Scientist: The target is acetolactate synthase from Eubacteriales: MIIKQLSVFVENKKGKLGFITEKLAENDVDISALSLADTTDFGVLRLIVDKPDVAYRALMESGVVVRISDVVAVAMDDVPGGVSSALKVLNDKDIGIEYVYACVGKTPGKALMVIKPDELDRAEAELYQAGYGKISPADIYRI

The starting nanobody is: EVQLVESGGGVVQPGGSLRLSCVASRINYKLEMVAWYRQTPGNQRDWLATILSDGLTGYADSVKGRFTVSRDNAKNTVYLQMNSLRPEDTALYYCRDENRGYWGQGTLVTVSS

Modelled complex:
Amino acid sequence: MIIKQLSVFVENKKGKLGFITEKLAENDVDISALSLADTTDFGVLRLIVDKPDVAYRALMESGVVVRISDVVAVAMDDVPGGVSSALKVLNDKDIGIEYVYACVGKTPGKALMVIKPDELDRAEAELYQAGYGKISPADIYRI
Amino acid sequence: EVQLVESGGGVVQPGGSLRLSCVASRINYKLEMVAWYRQTPGNQRDWLATILSDGLTGYADSVKGRFTVSRDNAKNTVYLQMNSLRPEDTALYYCRDENRGYWGQGTLVTVSS
Repeated sequence: MIIKQLSVFVENKKGKLGFITEKLAENDVDISALSLADTTDFGVLRLIVDKPDVAYRALMESGVVVRISDVVAVAMDDVPGGVSSALKVLNDKDIGIEYVYACVGKTPGKALMVIKPDELDRAEAELYQAGYGKISPADIYRI
Repeated sequence: EVQLVESGGGVVQPGGSLRLSCVASRINYKLEMVAWYRQTPGNQRDWLATILSDGLTGYADSVKGRFTVSRDNAKNTVYLQMNSLRPEDTALYYCRDENRGYWGQGTLVTVSS
């Protein structure tokens, strides 16, 4: 499933995560997944939220550097080897993967995996054909 | 072996502009998260700017408003536009693929009257 992700540039991480999460809560935005890519000098916070346009506007109006992009969501049984099996599908088809992160999904016993592939539509199609097409909004978002 | 290759350095007067380019040494290597750094002799490399594959950008306070990072994904190239250059901007400039950790060899920028 192709879904929206927020990417947030974080220059000074002290208090910034608290500020961002508080701002989202004030706007009734639920966070399904997050990942922080961190370096010595900066970080990139990646978020899956139920209301991406609301979140984007709230953060942008607060002076936060933010962008919406498309990513692939996969739901799978929360068992050892689930992540590597999905990634193998893309690797076997020579589809590059820029990053991936996983979290506990909204559905009990399922994990949510978020993938940024080099070829978005092709990656979704290959994952669907490999049996990862059994995903619904309820696996990702609080409905 | 993959190396990043910087170009566009040179000598410029104070207040001048330069545009640096960053490419990969191999045709099938896609640039992802790219950052620009600079270094003077005897010092650590200083982070300047970063651009993500989706176009999100961020800047160090020292260059905010004067430097702009951009990318052309069709050319697999990342740029650093440097405006209002000052003598203290004289340094060796590097690009880095932050996801994979590859560096370039650097391009020299000299700002002098």

Colleague: All structures and outcomes here come from computed predictions of the interface, not from measurements.

Scientist: The first round is G55T+L56F, numbering each chain sequentially. In the binder's CDR2, Gly55 grazes target Arg67, while Leu56 lies against target residues Ser7 to Phe9 and Val65 to Arg67. Does the pair raise predicted binding?

Colleague: It doesn't; it lowers it sharply. Phe56 keeps those partners and Thr55 grazes target Val65, but the pose shifts and binder Lys30 loses its salt bridge to target Asp118. The added bulk may fit these strands poorly.

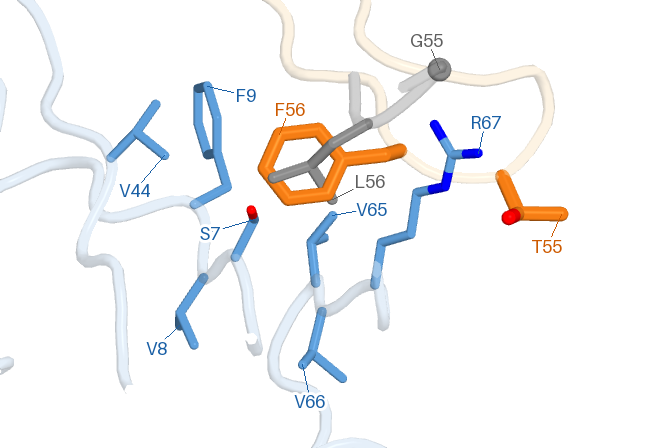
G55T+L56F beside target Phe9, Val65 and Arg67, with old side chains gray, new ones orange and target residues blue. Throughout, dashed lines are the polar contacts of just the one model drawn; the text counts only contacts that most of the models share.

Scientist: Binder Leu52 rests on target Val44, and Asn99 in CDR3 brushes target Glu98. Is L52R+N99F predicted to be better, worse or the same as the parent?

Colleague: Far worse. No reliable pose emerges, so contacts cannot explain it.

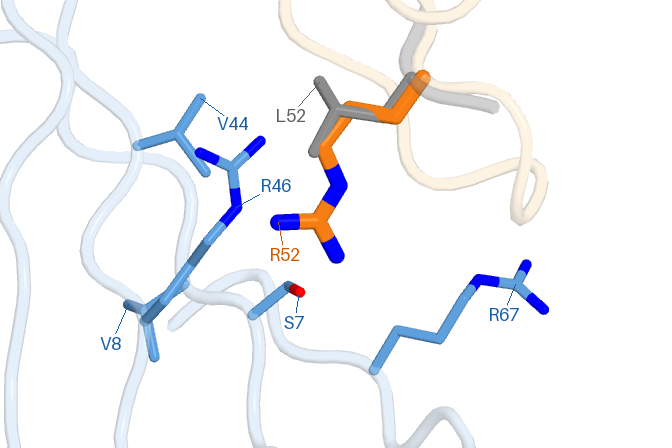
L52R laid onto the parent's pose, near target Val44, Arg46 and Arg67.

Scientist: In CDR1, Glu32 sits against target Glu98 and near Asp118, both also acidic. Binder Gly58 skims target Phe9, and Asn99 skims target Glu98. Is E32H+G58P+N99D deleterious to predicted binding?

Colleague: Yes, severely. His32 hydrogen-bonds to target Asp118, Pro58 meets target Phe9, and Asp99 has no stable partner. Binder Lys30 loses its salt bridge and Thr50 leaves target Phe9. Proline may distort the binder's strand, though its effect isn't isolated.

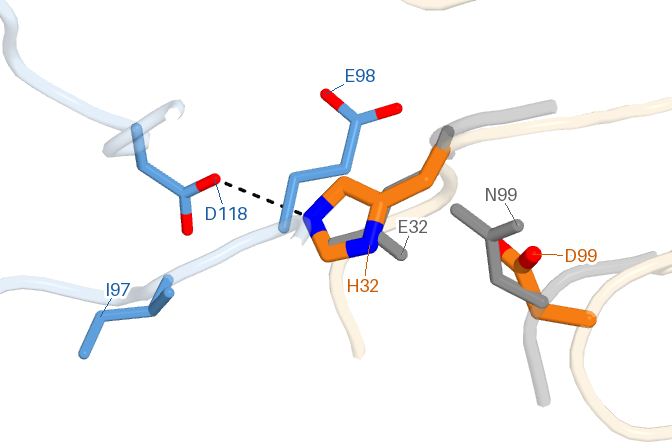
E32H+N99D with target Ile97, Glu98 and Asp118.

Scientist: Binder Glu32 still faces those acids, and Thr50 touches target Phe9 and Phe42. How would E32Y+T50M change engagement?

Colleague: It strengthens predicted engagement, and this becomes the parent. Tyr32 lies against target Glu98 and Asp118, hydrogen-bonding to the latter. Met50 keeps both phenylalanines, and binder Ala35 gains target Phe42. Relieving charge repulsion and giving the rings a greasier neighbour could both help.

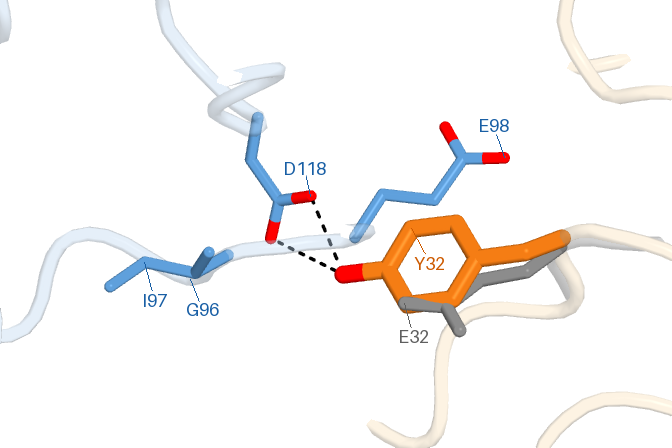
E32Y with target Ile97, Glu98 and Asp118.

Scientist: Binder Asp54 hydrogen-bonds to target Ser7 and has a backbone hydrogen bond with Arg67. The binder's own Glu98 touches target Phe42, while Asn99 brushes the target's Glu98. Say whether D54E+E98V+N99D raises predicted binding.

Colleague: It does, and all three mutations carry forward. Glu54 keeps the Ser7 bond and touches target Ser69, though it nears the target's acidic Glu98. Val98 rests on Phe42, Asp99 has no lasting contact, and binder Tyr37 gains a hydrogen bond to target Asp41. Valine plausibly suits an aromatic ring better than a carboxylate does.

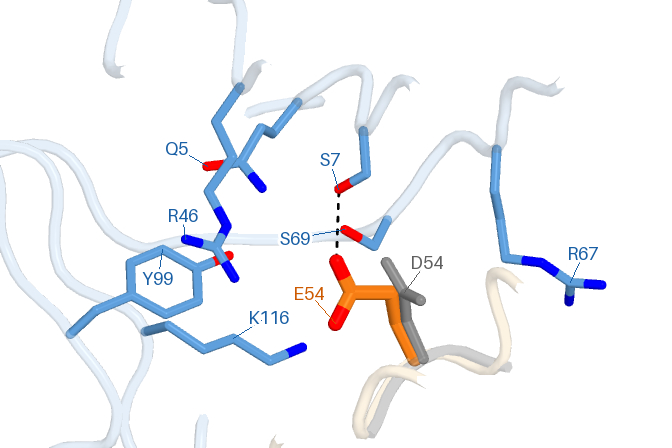
D54E with target Ser7, Arg67 and Ser69.

Scientist: Binder Tyr32 contacts target Glu98 and Asp118, Met33 touches target Phe42, and Ser53 hydrogen-bonds to target Glu98. Is Y32I+M33W+S53Y better, worse or the same?

Colleague: Worse, by prediction. Trp33 spreads over target Ala37, Phe42 and Val44, but Ile32 loses Asp118 and Tyr53 only skims Glu98. Binder Tyr37 also loses its bond. Extra packing apparently cannot replace those hydrogen bonds.

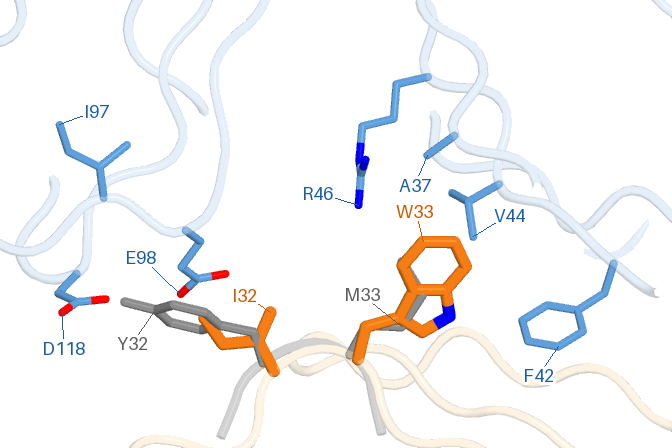
Y32I+M33W with target Phe42, Val44, Glu98 and Asp118.

Scientist: Binder Lys30 forms the salt bridge with target Asp118. Ala35 now only grazes target Phe42, and Thr57 grazes target Phe9 and Val65. Is K30L+A35P+T57N deleterious?

Colleague: Yes, predicted binding falls steeply. The binder cannot be placed with confidence, so blaming the lost charge or proline's backbone constraint is guesswork.

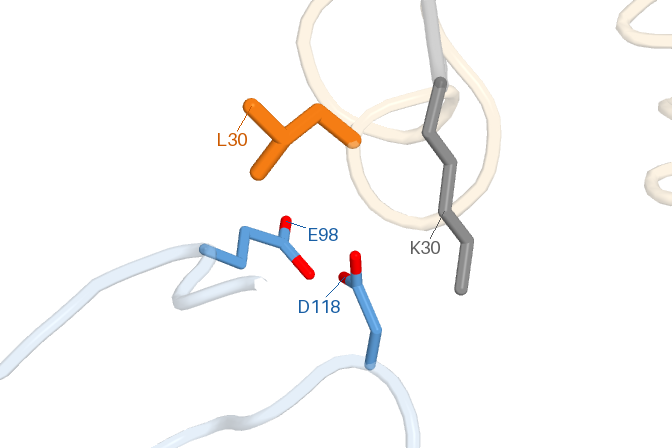
K30L laid onto the parent's pose, near target Glu98 and Asp118.

Scientist: Binder Tyr32 and Ser53 bond to target Asp118 and Glu98 respectively, and Tyr59 brushes target Phe9. How would Y32R+S53H+Y59Q change engagement?

Colleague: It weakens modelled engagement. Arg32 makes a salt bridge with Asp118 and Gln59 still brushes Phe9, but His53 hardly reaches Glu98. Losing serine's hydrogen bond may outweigh the new charge pairing.

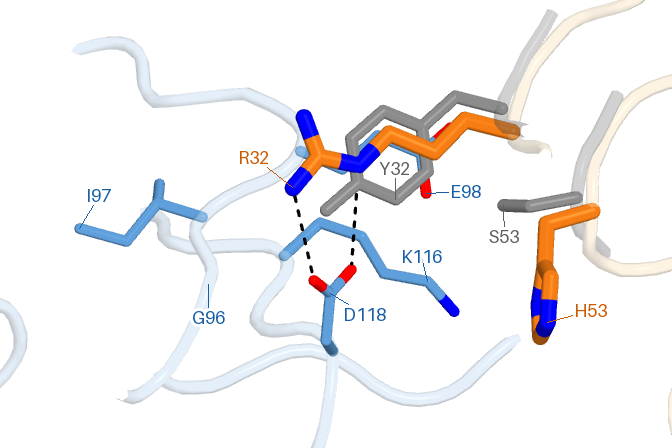
Y32R+S53H with target Glu98, Lys116 and Asp118.

Scientist: Binder Leu52 sits on target Val44, and Val98 on target Phe42. Does L52Y+V98S raise predicted binding?

Colleague: It doesn't; it lowers it greatly. Tyr52 keeps Val44 and hydrogen-bonds to target Arg46, but Ser98 only skims target Thr39 and Phe42, and binder Leu56 loses target Val8. Crowding at 52 or poorer nonpolar cover at 98 could be responsible.

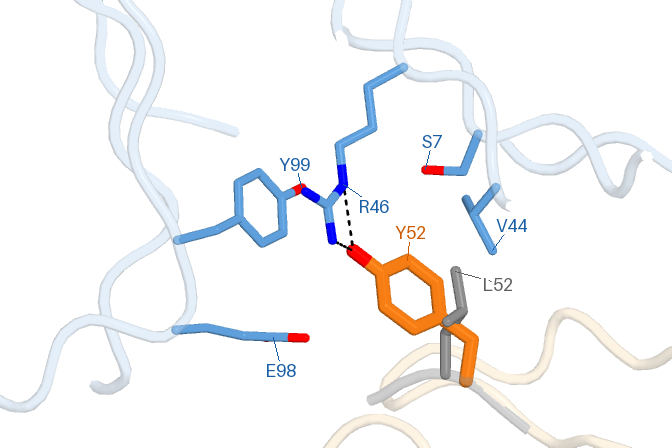
L52Y with target Val44 and Arg46.

Scientist: Again binder Leu52 touches target Val44, while Glu54 contacts target Ser7 and Ser69, close to target Glu98. Is L52G+E54D better, worse or the same?

Colleague: Better in the prediction, making it the parent. Gly52 has no persistent contact, but binder Leu56 now reaches Val44. Asp54 keeps the Ser7 bond without the nearby like charge. Freed space and reduced repulsion are both plausible reasons.

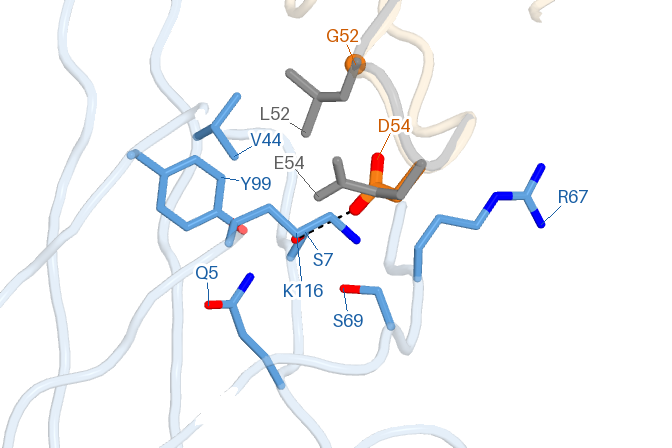
L52G+E54D with target Ser7, Val44 and Ser69.

Scientist: Binder Tyr32 now covers target Ile97, Glu98 and Asp118. Asp54 bonds to target Ser7, and Gly58 skims target Phe9. Is Y32F+D54E+G58S deleterious to predicted binding?

Colleague: Yes, strongly. The binder adopts another pose: Phe32 meets target Arg67, Glu54 reaches target Tyr56 and Met60, and Ser58 contacts target Phe9 and Glu11. Tyrosine's hydroxyl may help anchor the parent's pose, or position 58 may lack room for a side chain.

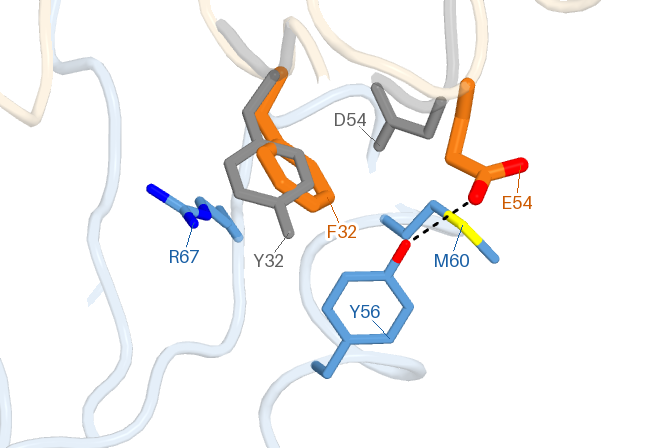
Y32F+D54E near target Tyr56, Met60 and Arg67, with the parent laid onto the variant's pose.

Scientist: Binder Met50 lies against target Phe9 and Phe42, Thr57 brushes target Phe9 and Val65, and Val98 touches Phe42. How would M50T+T57A+V98E change engagement?

Colleague: It weakens predicted engagement. Binder Thr50 and Glu98 keep the same aromatic partners, and Ala57 brushes Val65. However, binder Ala35, Tyr37 and Leu56 lose target Phe42, Asp41 and Val8 respectively. This fits a preference for nonpolar side chains around the rings.

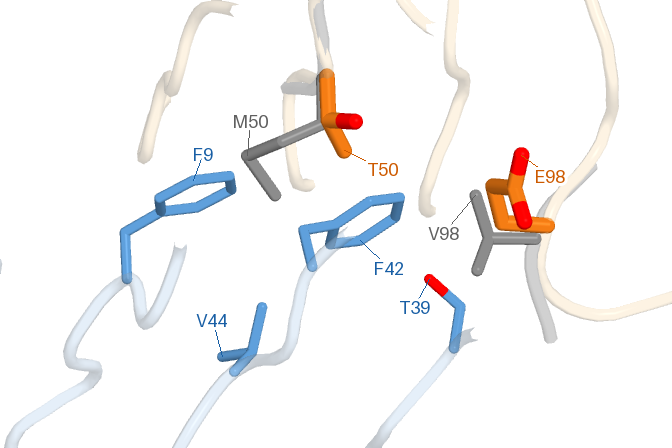
M50T+V98E with target Phe9, Phe42 and Val44.

Scientist: Binder Met33 touches target Phe42 and Val44, with Thr57 still skimming Phe9 and Val65, and Val98 on Phe42. Say whether M33L+T57W+V98I raises binding.

Colleague: It doesn't; predicted binding is about flat, so the parent stays. Leu33 keeps both partners, Trp57 settles on Val65, and Ile98 adds target Thr39, while binder Tyr37 loses its hydrogen bond. The patch seems to tolerate hydrophobic swaps.

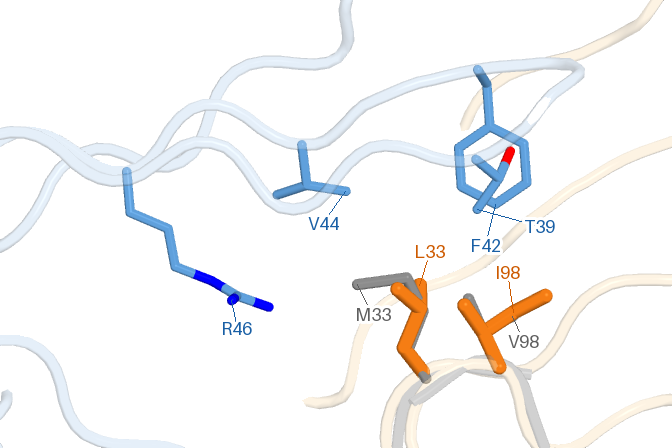
M33L+V98I with target Thr39, Phe42 and Val44.

Scientist: Binder Gly55 grazes target Arg67, and Asp99 now lies near the like-charged target Glu98. Is G55N+D99S better, worse or the same?

Colleague: Predicted to be about the same, and it isn't kept. Asn55 still only grazes Arg67, and Ser99 finds no regular partner. Both positions appear to contribute little direct contact.

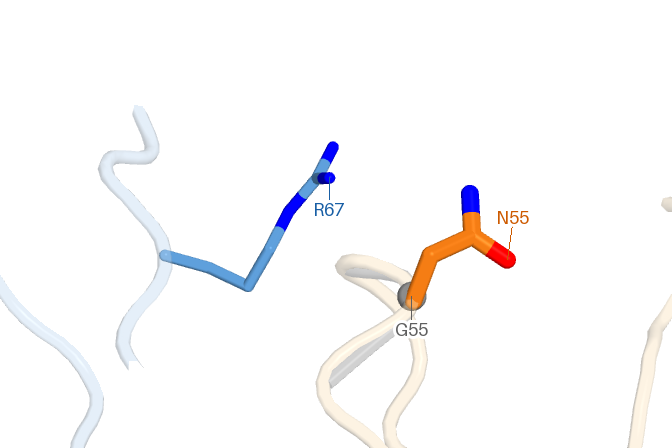
G55N beside target Arg67.

Scientist: Binder Tyr32 spans target Ile97, Glu98 and Asp118, and Ser53 bonds to that Glu98. Is Y32M+S53Q deleterious to predicted binding?

Colleague: Yes, by a wide margin. Met32 and Gln53 both touch Glu98, but the hydrogen bonds to the two acids disappear, and binder Ala35 leaves target Phe42. Contact alone probably serves this acidic patch poorly.

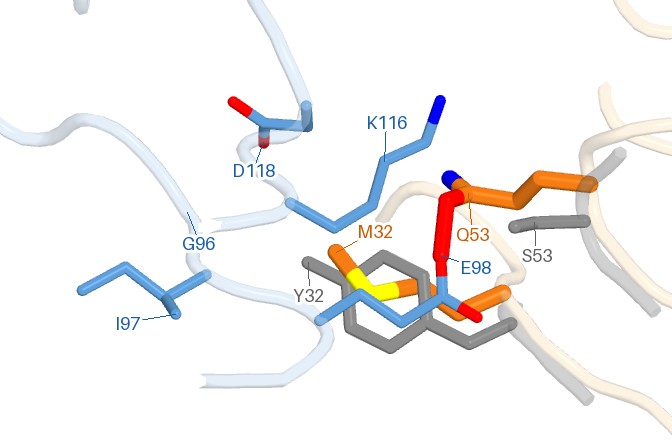
Y32M+S53Q with target Ile97, Glu98 and Asp118.

Scientist: Which design is best overall?

Colleague: The parent from round ten, predicted to bind far better than the start. It carries E32Y+T50M+L52G+E98V+N99D, with position 54 back to aspartate: EVQLVESGGGVVQPGGSLRLSCVASRINYKLYMVAWYRQTPGNQRDWLAMIGSDGLTGYADSVKGRFTVSRDNAKNTVYLQMNSLRPEDTALYYCRDVDRGYWGQGTLVTVSS

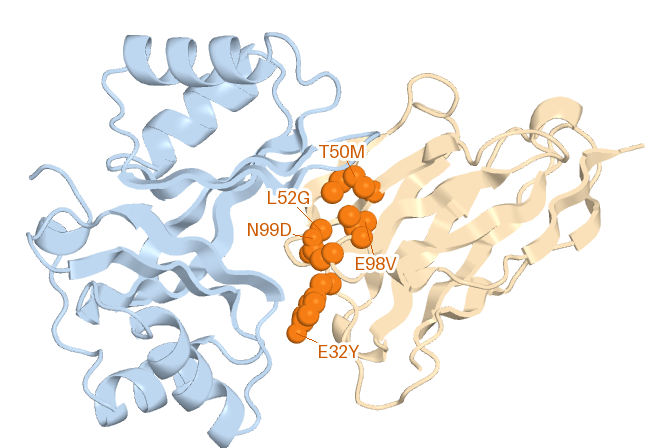
The final complex, with the target pale blue, the binder pale orange and side chains that differ from the start as orange spheres.

Scientist: What does this target want from a binder?

Colleague: Mutations always came in groups, so individual preferences are inferred. Around target Phe9, Phe42 and Val44, the predictions favor nonpolar binder residues: Trp47, Met50, Leu56, methionine or leucine at 33, and valine or isoleucine at 98.

They also favor specific polar partners: binder Lys30 and Tyr32 for target Asp118, Ser53 for target Glu98, and Asp54 for target Ser7.

On the binder, they favor glycine over bulky residues at 52, and disfavor polar residues at 98 or replacing Tyr32 and Ser53 together. Proline at 35, replacing Gly58 and G55T+L56F all accompany large predicted losses and are best avoided.